An aspartate flanked by leucine and valine side chains marks the site described here, a helical surface where charged residues border a hydrophobic patch. The target is a GMIP/FCHO2-like FCH domain-containing protein from Tylenchina, possibly a single domain of it, and the binder is a 79-residue minibinder. Every structure and every statement about binding below comes from computational prediction, and none has been measured.

Target sequence: MIIDYSAHFWGDKHIGYNVLYDHMKKGEDSVHELLTFIKERASMEDDILKCLNRQLIKASTYTTNNGSLADAWRLTKNALEFWIEIKTKLVHNLGDLSRDVFRYQEELIKIRKKAKDIETLEAINLMQTTTTCLQKAKETYLQRCAEVINLKNSSKDWTSTNTKEYLKLNKK

Starting binder sequence: SNIPVNQVEGRLGIFALRYFLPTFGTLNPIVAEKYEENKERLRNGDFESMDDVTELVDEVADESGSPAMEQVREFFRSQ

This is the structural model for those sequences.
């Protein structure tokens, strides 16, 4: 638990349990949204990977069965192998990230439950630094996700503005 | 200004990089290479401050020439 006792103990008499609880809940919601987004992206990429592997099987077969076109099918096979390698690494990395974000979500839940069990409410503002940072980071995360062009091209759930060719609207 | 790495905003910023670097690495081999060189550092949060994280973003943007990483750089510098 990250607590800054000196910053918020009674510098603002309107900081109460409800304000801190609201900040912590917003942070948990932000982490949950991040986790959900990453898991959905990882699942979609894994589905694409399965489809690419089916295509690789066909390309491999056509390479051996189509003598006059074998070189073209070999190039297709090699391109599929290259893409599959890239996607396999991406799925692995998103899986690791998802697990680490999940652990962090569990950590935040424990902090909130401990705060709810505290019998003196004045200690709650000691947790305020963490909650404030979560709110800023939520806005940061949503902005970055909106700018990821390959997520738009790879995922039906991607809703951000198109950034292809690095055209940045306000998100440039 | 300089957000500690262990606070929530710092943690989420590093998570965002762990999402963006391999993602943009599918389009830019230099970004992919930089991610692989730094992935354990990112996973462990092995940075003294978010300024150190921004230095990594600067390095990746400079070396890759990736316009996507340029947008990431601008965001990290604005924080």
């Amino acid at each position: 638990m990250i607590i800054d006792y000196s910053a918020h103990f009674w510098g603002d008499k309107h900081i109460g349990y409800n304000v801190l609880y609201d900040h912590m809940k917003k942070g948990e919601d932000s982490v949950h949204e991040l986790l959900t987004f990453i898991k959905e992206r990882a699942s979609m990429e894994d589905d694409i990977l399965k489809c690419l592997n089916r295509q690789l099987i066909k390309a491999s077969t056509y390479t051996t069965n189509n003598g006059s076109l074998a070189d073209a099918w070999r190039l297709t096979k090699n391109a599929l192998e290259f893409w599959i390698e890239i996607k396999t690494k991406l799925v692995h990395n998103l899986g690791d990230l998802s697990r680490d974000v999940f652990r962090y979500q569990e950590e935040l839940i424990k902090i909130r439950k401990k705060a709810k069990d505290i019998e003196t409410l004045e200690a709650i503002n000691l947790m305020q630094t963490t909650t404030t940072c979560l709110q800023k980071a939520k806005e940061t995360y949503l902005q970055r996700c909106a700018e990821v062009i390959n997520l738009k091209n790879s995922s039906k759930d991607w809703t951000s503005t198109n950034t292809k060719e690095y055209l940045k609207l306000n998100k440039k | 200004s300089n957000i500690p790495v262990n606070q929530v905003e710092g943690r989420l910023g590093i998570f965002a990089l762990r999402y963006f670097l391999p993602t943009f690495g599918t389009l830019n081999p230099i970004v992919a290479e930089k991610y692989e060189e730094n992935k354990e550092r990112l996973r462990n949060g092995d940075f003294e401050s978010m300024d150190d994280v921004t230095e990594l973003v600067d390095e990746v943007a400079d070396e890759s020439g990736s316009p996507a990483m340029e947008q990431v750089r601008e965001f990290f510098r604005s924080q």

The starting binder meets the target mainly through helix 1, where F15 and Y19 lie against the hydrophobic patch and R18 pairs with the aspartate, target D100. Binder R43 reaches the same aspartate from helix 2. Each design is made from, and compared with, the best sequence up to that point, called the reference. At the outset this is the starting binder.

The R18W variant is predicted to bind the target far worse than the reference. Binder R18 lies against target L97 and D100 and forms a salt bridge with the latter, whereas the tryptophan variant cannot be placed reliably on the target. Arginine offers a flexible hydrocarbon stem to the leucine and a positive tip to the aspartate, and a bulky, neutral indole probably cannot serve both. The substitution is not kept.

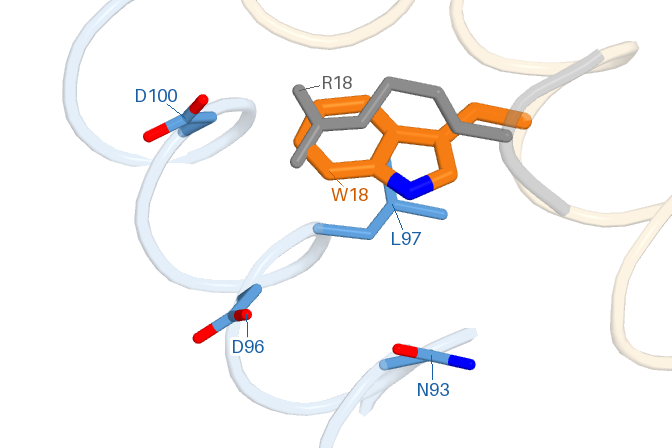
R18W beside target N93, D96, L97 and D100, with the old side chain in gray, the new one in orange and target residues in blue. Throughout, dashed lines are the polar contacts of just the one model drawn; only those that persist from model to model count as bonds in the text.

Introducing Q71L is expected to leave binding about where it is. Binder Q71, on helix 4, only grazes target E147, and leucine finds no lasting partner. The binder shifts and its Y19 loses contact with target I38, at no apparent net cost. Position 71 seems peripheral, and the reference is unchanged.

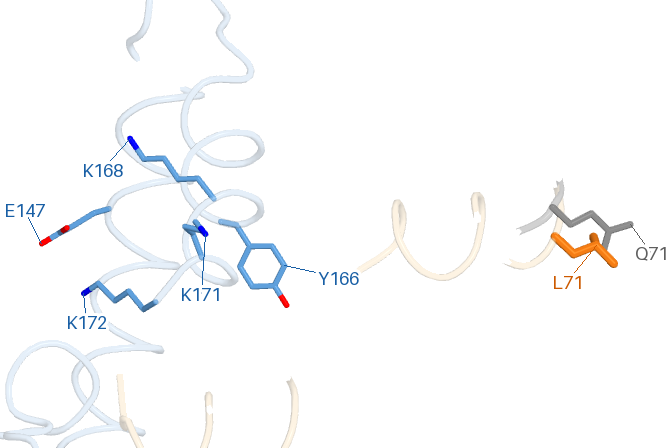
Q71L with target E147, Y166, K168, K171 and K172.

By the model's reckoning, the Y19I variant is a far weaker binder than the reference. The ring of binder Y19 sits among target F37, I38, L94 and L97, and the residue also hydrogen-bonds to target R41. With isoleucine, no dependable binding arrangement emerges. Hydrophobicity alone seems insufficient here, perhaps because a short, branched side chain cannot fill the space that the ring occupies. The reference retains Y19.

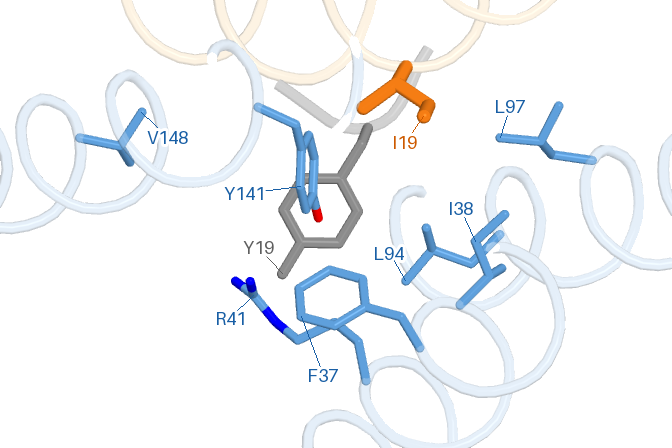
Y19I among target residues including F37, I38, R41, L94 and L97.

The L12D variant binds the target worse in the prediction. Binder L12, on helix 1, rests against target L134 and A137. Aspartate gives up these contacts and, in a shifted pose, merely brushes target Y104. A carboxylate is costly to bury against nonpolar side chains, which is a likely reason for the decline. Leucine stays.

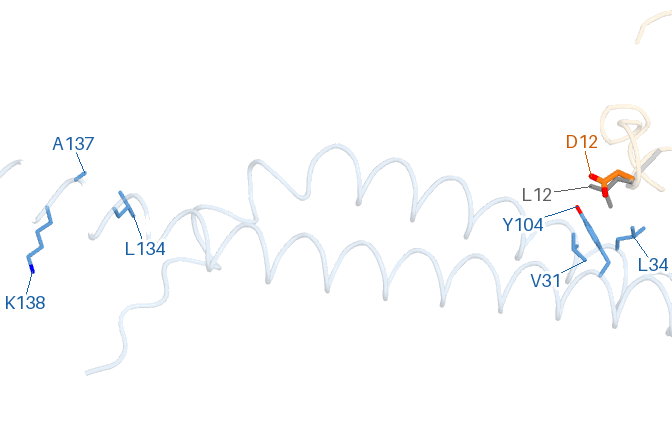
L12D with target V31, L34, Y104, L134, A137 and K138.

Introducing Y19F/T23E is predicted to raise binding to the target. Binder F19 stays against target F37 and L94 and now leans on R41, but lacks the tyrosine's hydrogen bond and its contacts with I38 and L97. One helical turn along, binder position 23 exchanges threonine's contact with target V148 for a salt bridge from glutamate to R41. The binder moves, and target N93 gains a backbone hydrogen bond with binder R18 and a hydrogen bond with binder Y35.

A plausible reading is that glutamate takes over as the polar partner of target R41 while phenylalanine preserves the aromatic packing. Neither substitution is tested alone, so the credit belongs to the pair. Both are carried forward in the new reference.

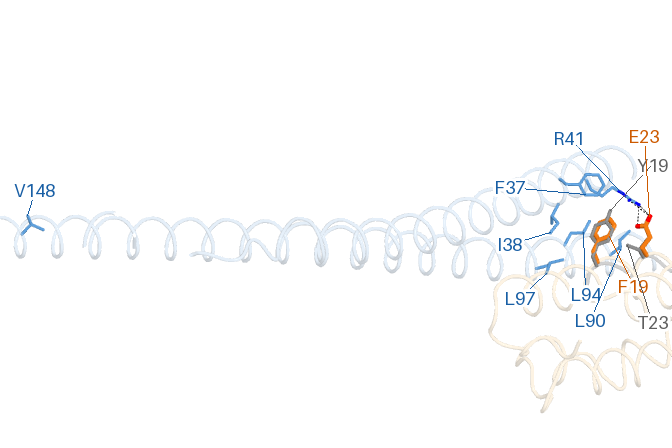
Y19F/T23E with target F37, I38, R41, L90, L94, L97 and V148.

The model rates the R18Y variant a far weaker binder than this new reference. Binder R18 now combines its packing on target L97 and its salt bridge to D100 with the backbone hydrogen bond to N93. The tyrosine variant has no trustworthy pose. As with tryptophan, a neutral aromatic ring appears to be a poor replacement for a positive charge beside the aspartate, and R18 is retained.

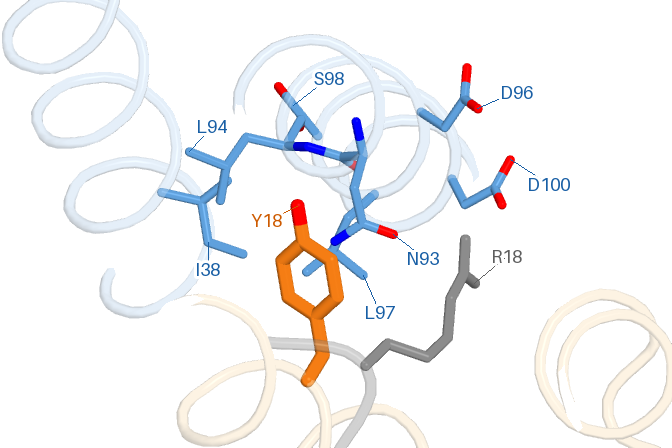
R18Y laid onto the earlier design's pose, near target N93, L94, D96, L97 and D100.

The R18L variant is also computed to bind far worse. Leucine could in principle mimic the arginine stem against target L97, but it has nothing to pair with D100, and the binder's placement becomes uncertain. Since a smaller aliphatic residue fares badly too, lost charge is a better common explanation than excess bulk. The reference stands.

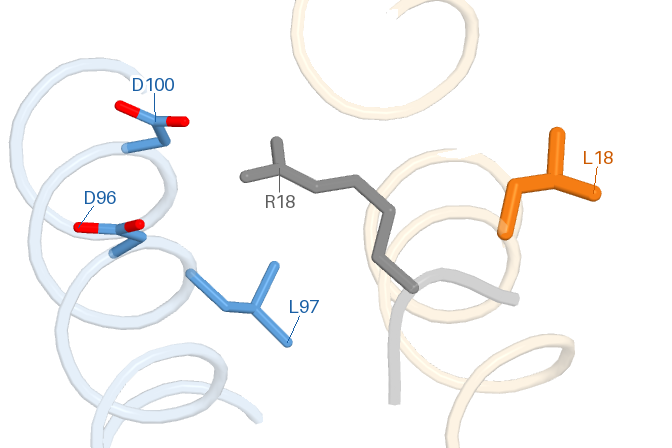
R18L superimposed on the earlier design's pose, with target D96, L97 and D100.

Introducing Q7S raises predicted binding. Binder position 7 lies in the loop leading into helix 1, and glutamine and serine alike make only glancing contact with target Y104. The pose shifts, but the contacts do not explain the gain. Serine often stabilizes the start of a helix, although that role is conjecture here. The Q7S design becomes the reference.

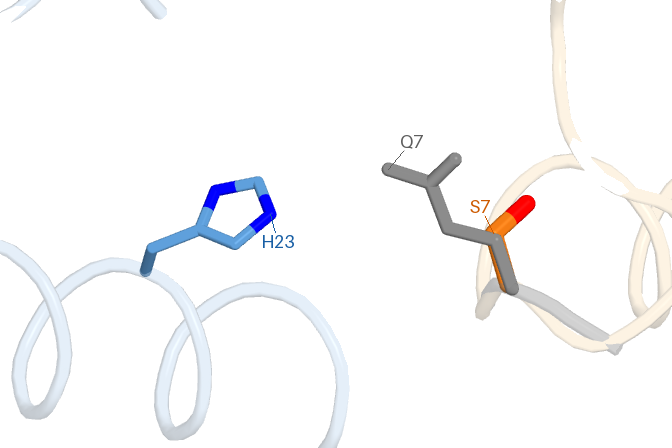
Q7S with target H23.

By the model's reckoning, the F15L/L27K variant is a much weaker binder than the reference. Binder F15 nestles among target L34, L97, V101 and Y104, while binder L27, at the far end of helix 1, scarcely reaches target W83. The double variant cannot be positioned with confidence. Removing the well-buried ring is the more obvious suspect, but an effect of the new lysine cannot be separated from it. Neither substitution is kept.

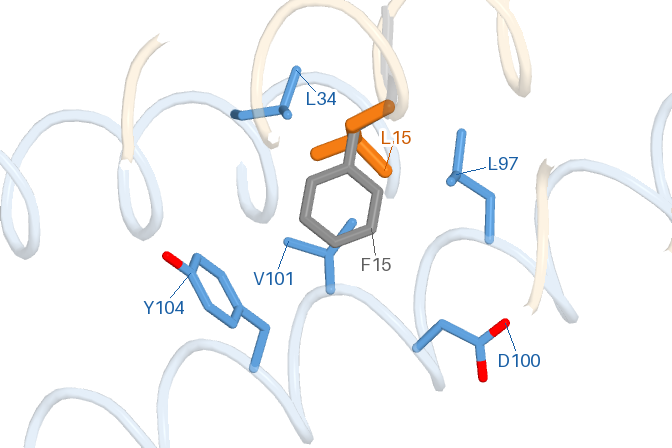
F15L laid onto the earlier design's pose, among target L34, L97, D100, V101 and Y104.

The R43N variant is predicted to bind the target far worse. From helix 2, binder R43 presses against target D100 and forms a salt bridge with it, and with asparagine the model finds no convincing complex. Asparagine is neutral and much shorter, so it probably lacks both the charge and the reach. Binder R18 is still present, which suggests that it cannot compensate for R43. The arginine stays.

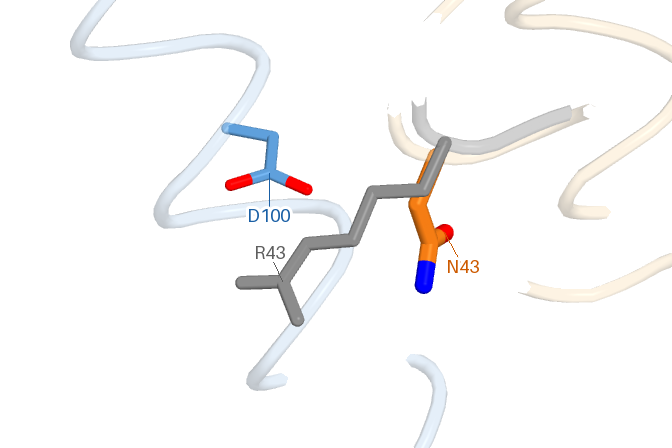
R43N superimposed on the earlier design's pose, with target D100.

Introducing S7K is expected to lower binding. Like serine, lysine at binder position 7 only skims target Y104, so the local contacts offer no explanation. Elsewhere, binder R43 comes close to target R103, and repulsion between these positive charges may contribute. Lysine is also generally less suited than serine to capping a helix. The reference keeps S7.

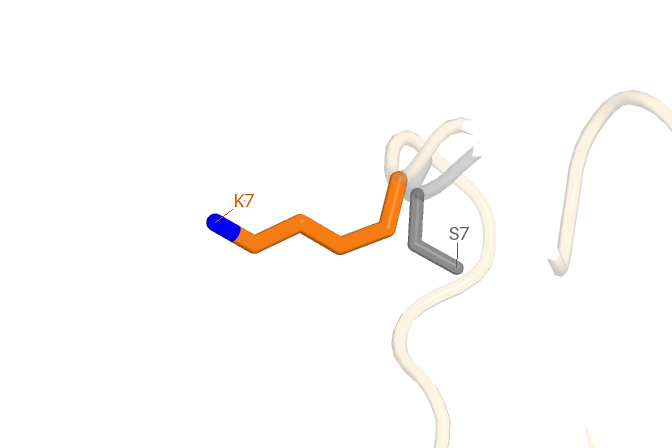
S7K on the binder, with no target residue close enough to be drawn.

The model rates the P22I variant a stronger binder than the reference. Binder P22, within helix 1, touches target N93, and isoleucine keeps that contact while extending to L94 and L97. As the binder resettles, its L12 meets target S30 and its T26 meets target L90. In exchange, binder F15 loses target L97, and the hydrogen bonds from binder R18 and Y35 to target N93 disappear.

The added hydrophobic packing appears to outweigh those losses. Replacing proline also restores a backbone amide hydrogen, which may make the helix more regular. P22I joins the reference.

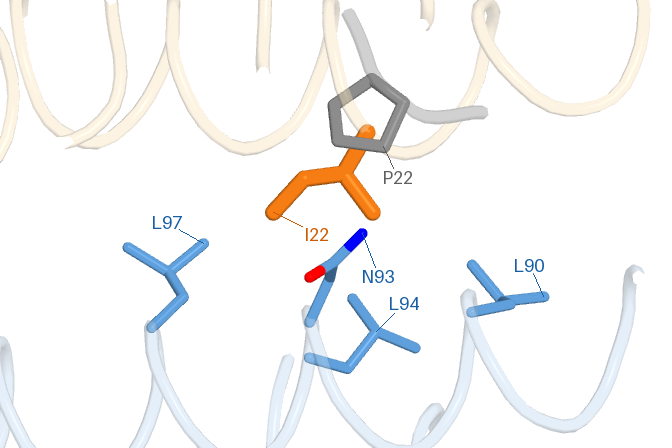
P22I with target L90, N93, L94 and L97.

The R18L variant of this updated reference binds the target worse in the prediction. Binder L18 holds on to target L97 but loses both the packing and the salt bridge with D100, supporting the idea that leucine replaces only the nonpolar part of arginine. The penalty is milder than for the same substitution earlier, possibly because a binder carrying S7 and I22 is better anchored elsewhere. R18 is again retained.

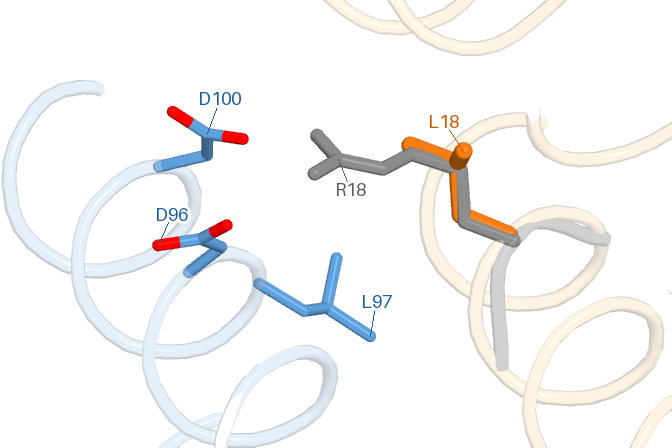
R18L with target D96, L97 and D100.

Introducing Q71K leaves predicted binding essentially intact. Neither glutamine nor lysine at this helix 4 position of the binder makes a persistent contact with the target. Together with Q71L, this suggests a position that accepts either a hydrophobic or a positive side chain because it lies outside the interface. The substitution is not carried forward.

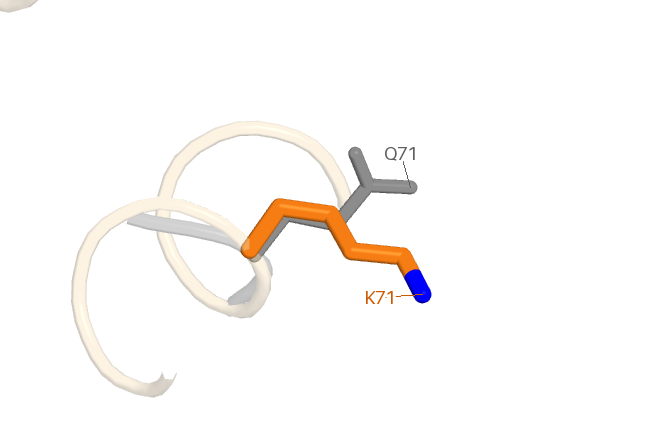
Q71K on the binder, with no target residue near enough to be shown.

By the model's reckoning, the N6M variant is about as good a binder as the reference. In the binder loop ahead of helix 1, asparagine and methionine both make only marginal contact with target Y104. The longer, more hydrophobic side chain apparently finds nowhere to bury itself, and the reference keeps N6.

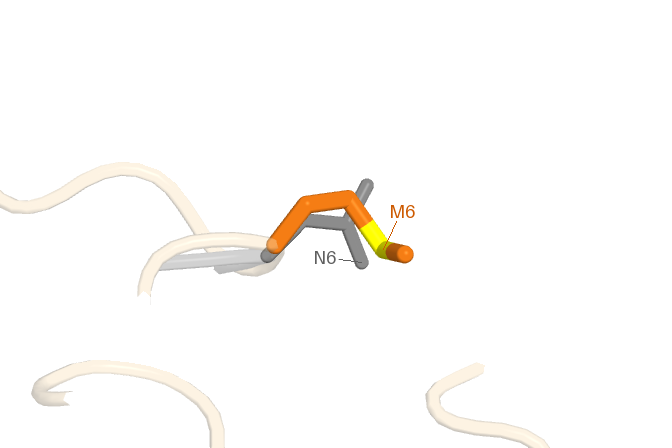
N6M on the binder, with no target residue within drawing distance.

The F15D variant is computed to bind the target far worse. In the reference, binder F15 fits against target L34, D100, V101 and Y104. Aspartate touches only L97 and V101, and the disturbance spreads, with binder F19 losing target L97 and binder Y35 losing target N93. A small, charged side chain probably leaves the hydrophobic surface poorly covered while bringing a negative charge near target D100. F15 stays.

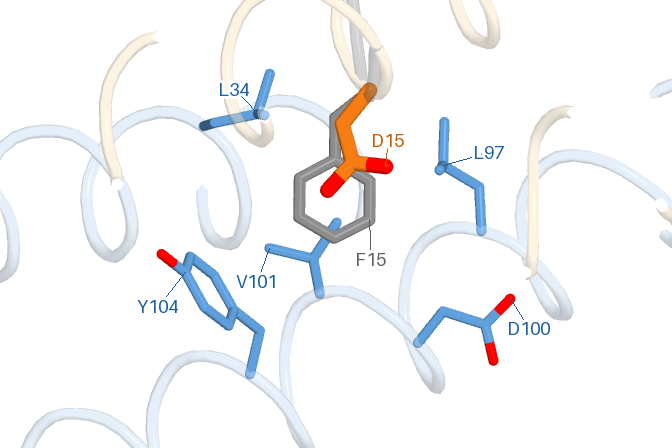
F15D among target L34, L97, D100, V101 and Y104.

The best design of the series is therefore Q7S/Y19F/P22I/T23E. It is predicted to bind far better than the starting binder, and its interface is modelled with confidence.

Final binder sequence: SNIPVNSVEGRLGIFALRFFLIEFGTLNPIVAEKYEENKERLRNGDFESMDDVTELVDEVADESGSPAMEQVREFFRSQ

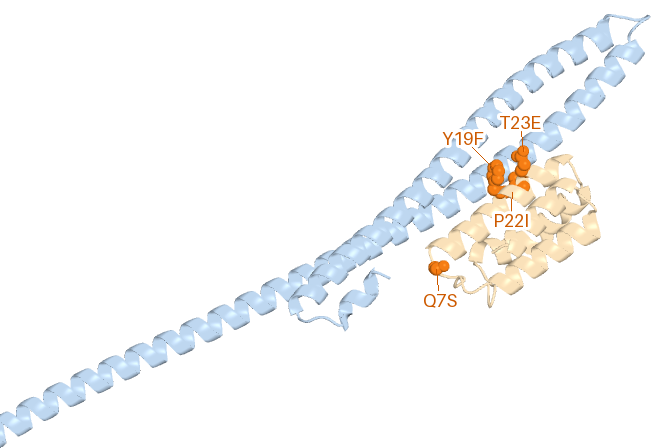
The whole final complex, with the target in pale blue, the binder in pale orange and the side chains that differ from the start as orange spheres.

The predictions favor a binder that lays the hydrophobic face of one helix along the target's nonpolar patch. At its center are phenylalanine at binder position 15, against target L34, V101 and Y104, an aromatic ring at 19, against F37, L94 and L97, and isoleucine in preference to proline at 22, against N93, L94 and L97. Binder T26 extends this face to target I86 and L90. At the other end, binder V8 lies on target G27 and L108 and binder L12 on S30 and V31, having left their starting partners between target T130 and A137.

Around this core, the predictions favor complementary charges. Arginines at binder positions 18 and 43 both pair with target D100, and R43 also reaches D96. Glutamate at binder position 23 pairs with target R41, although its benefit is seen only together with F19. Serine is the preferred residue of those tried at binder position 7, for reasons the contacts leave open, while positions 6 and 71 tolerate the substitutions tested. The changes to avoid, by the same predictions, are a neutral residue in place of either arginine, a smaller nonaromatic side chain at 15 or 19, and aspartate at the hydrophobic positions 12 and 15.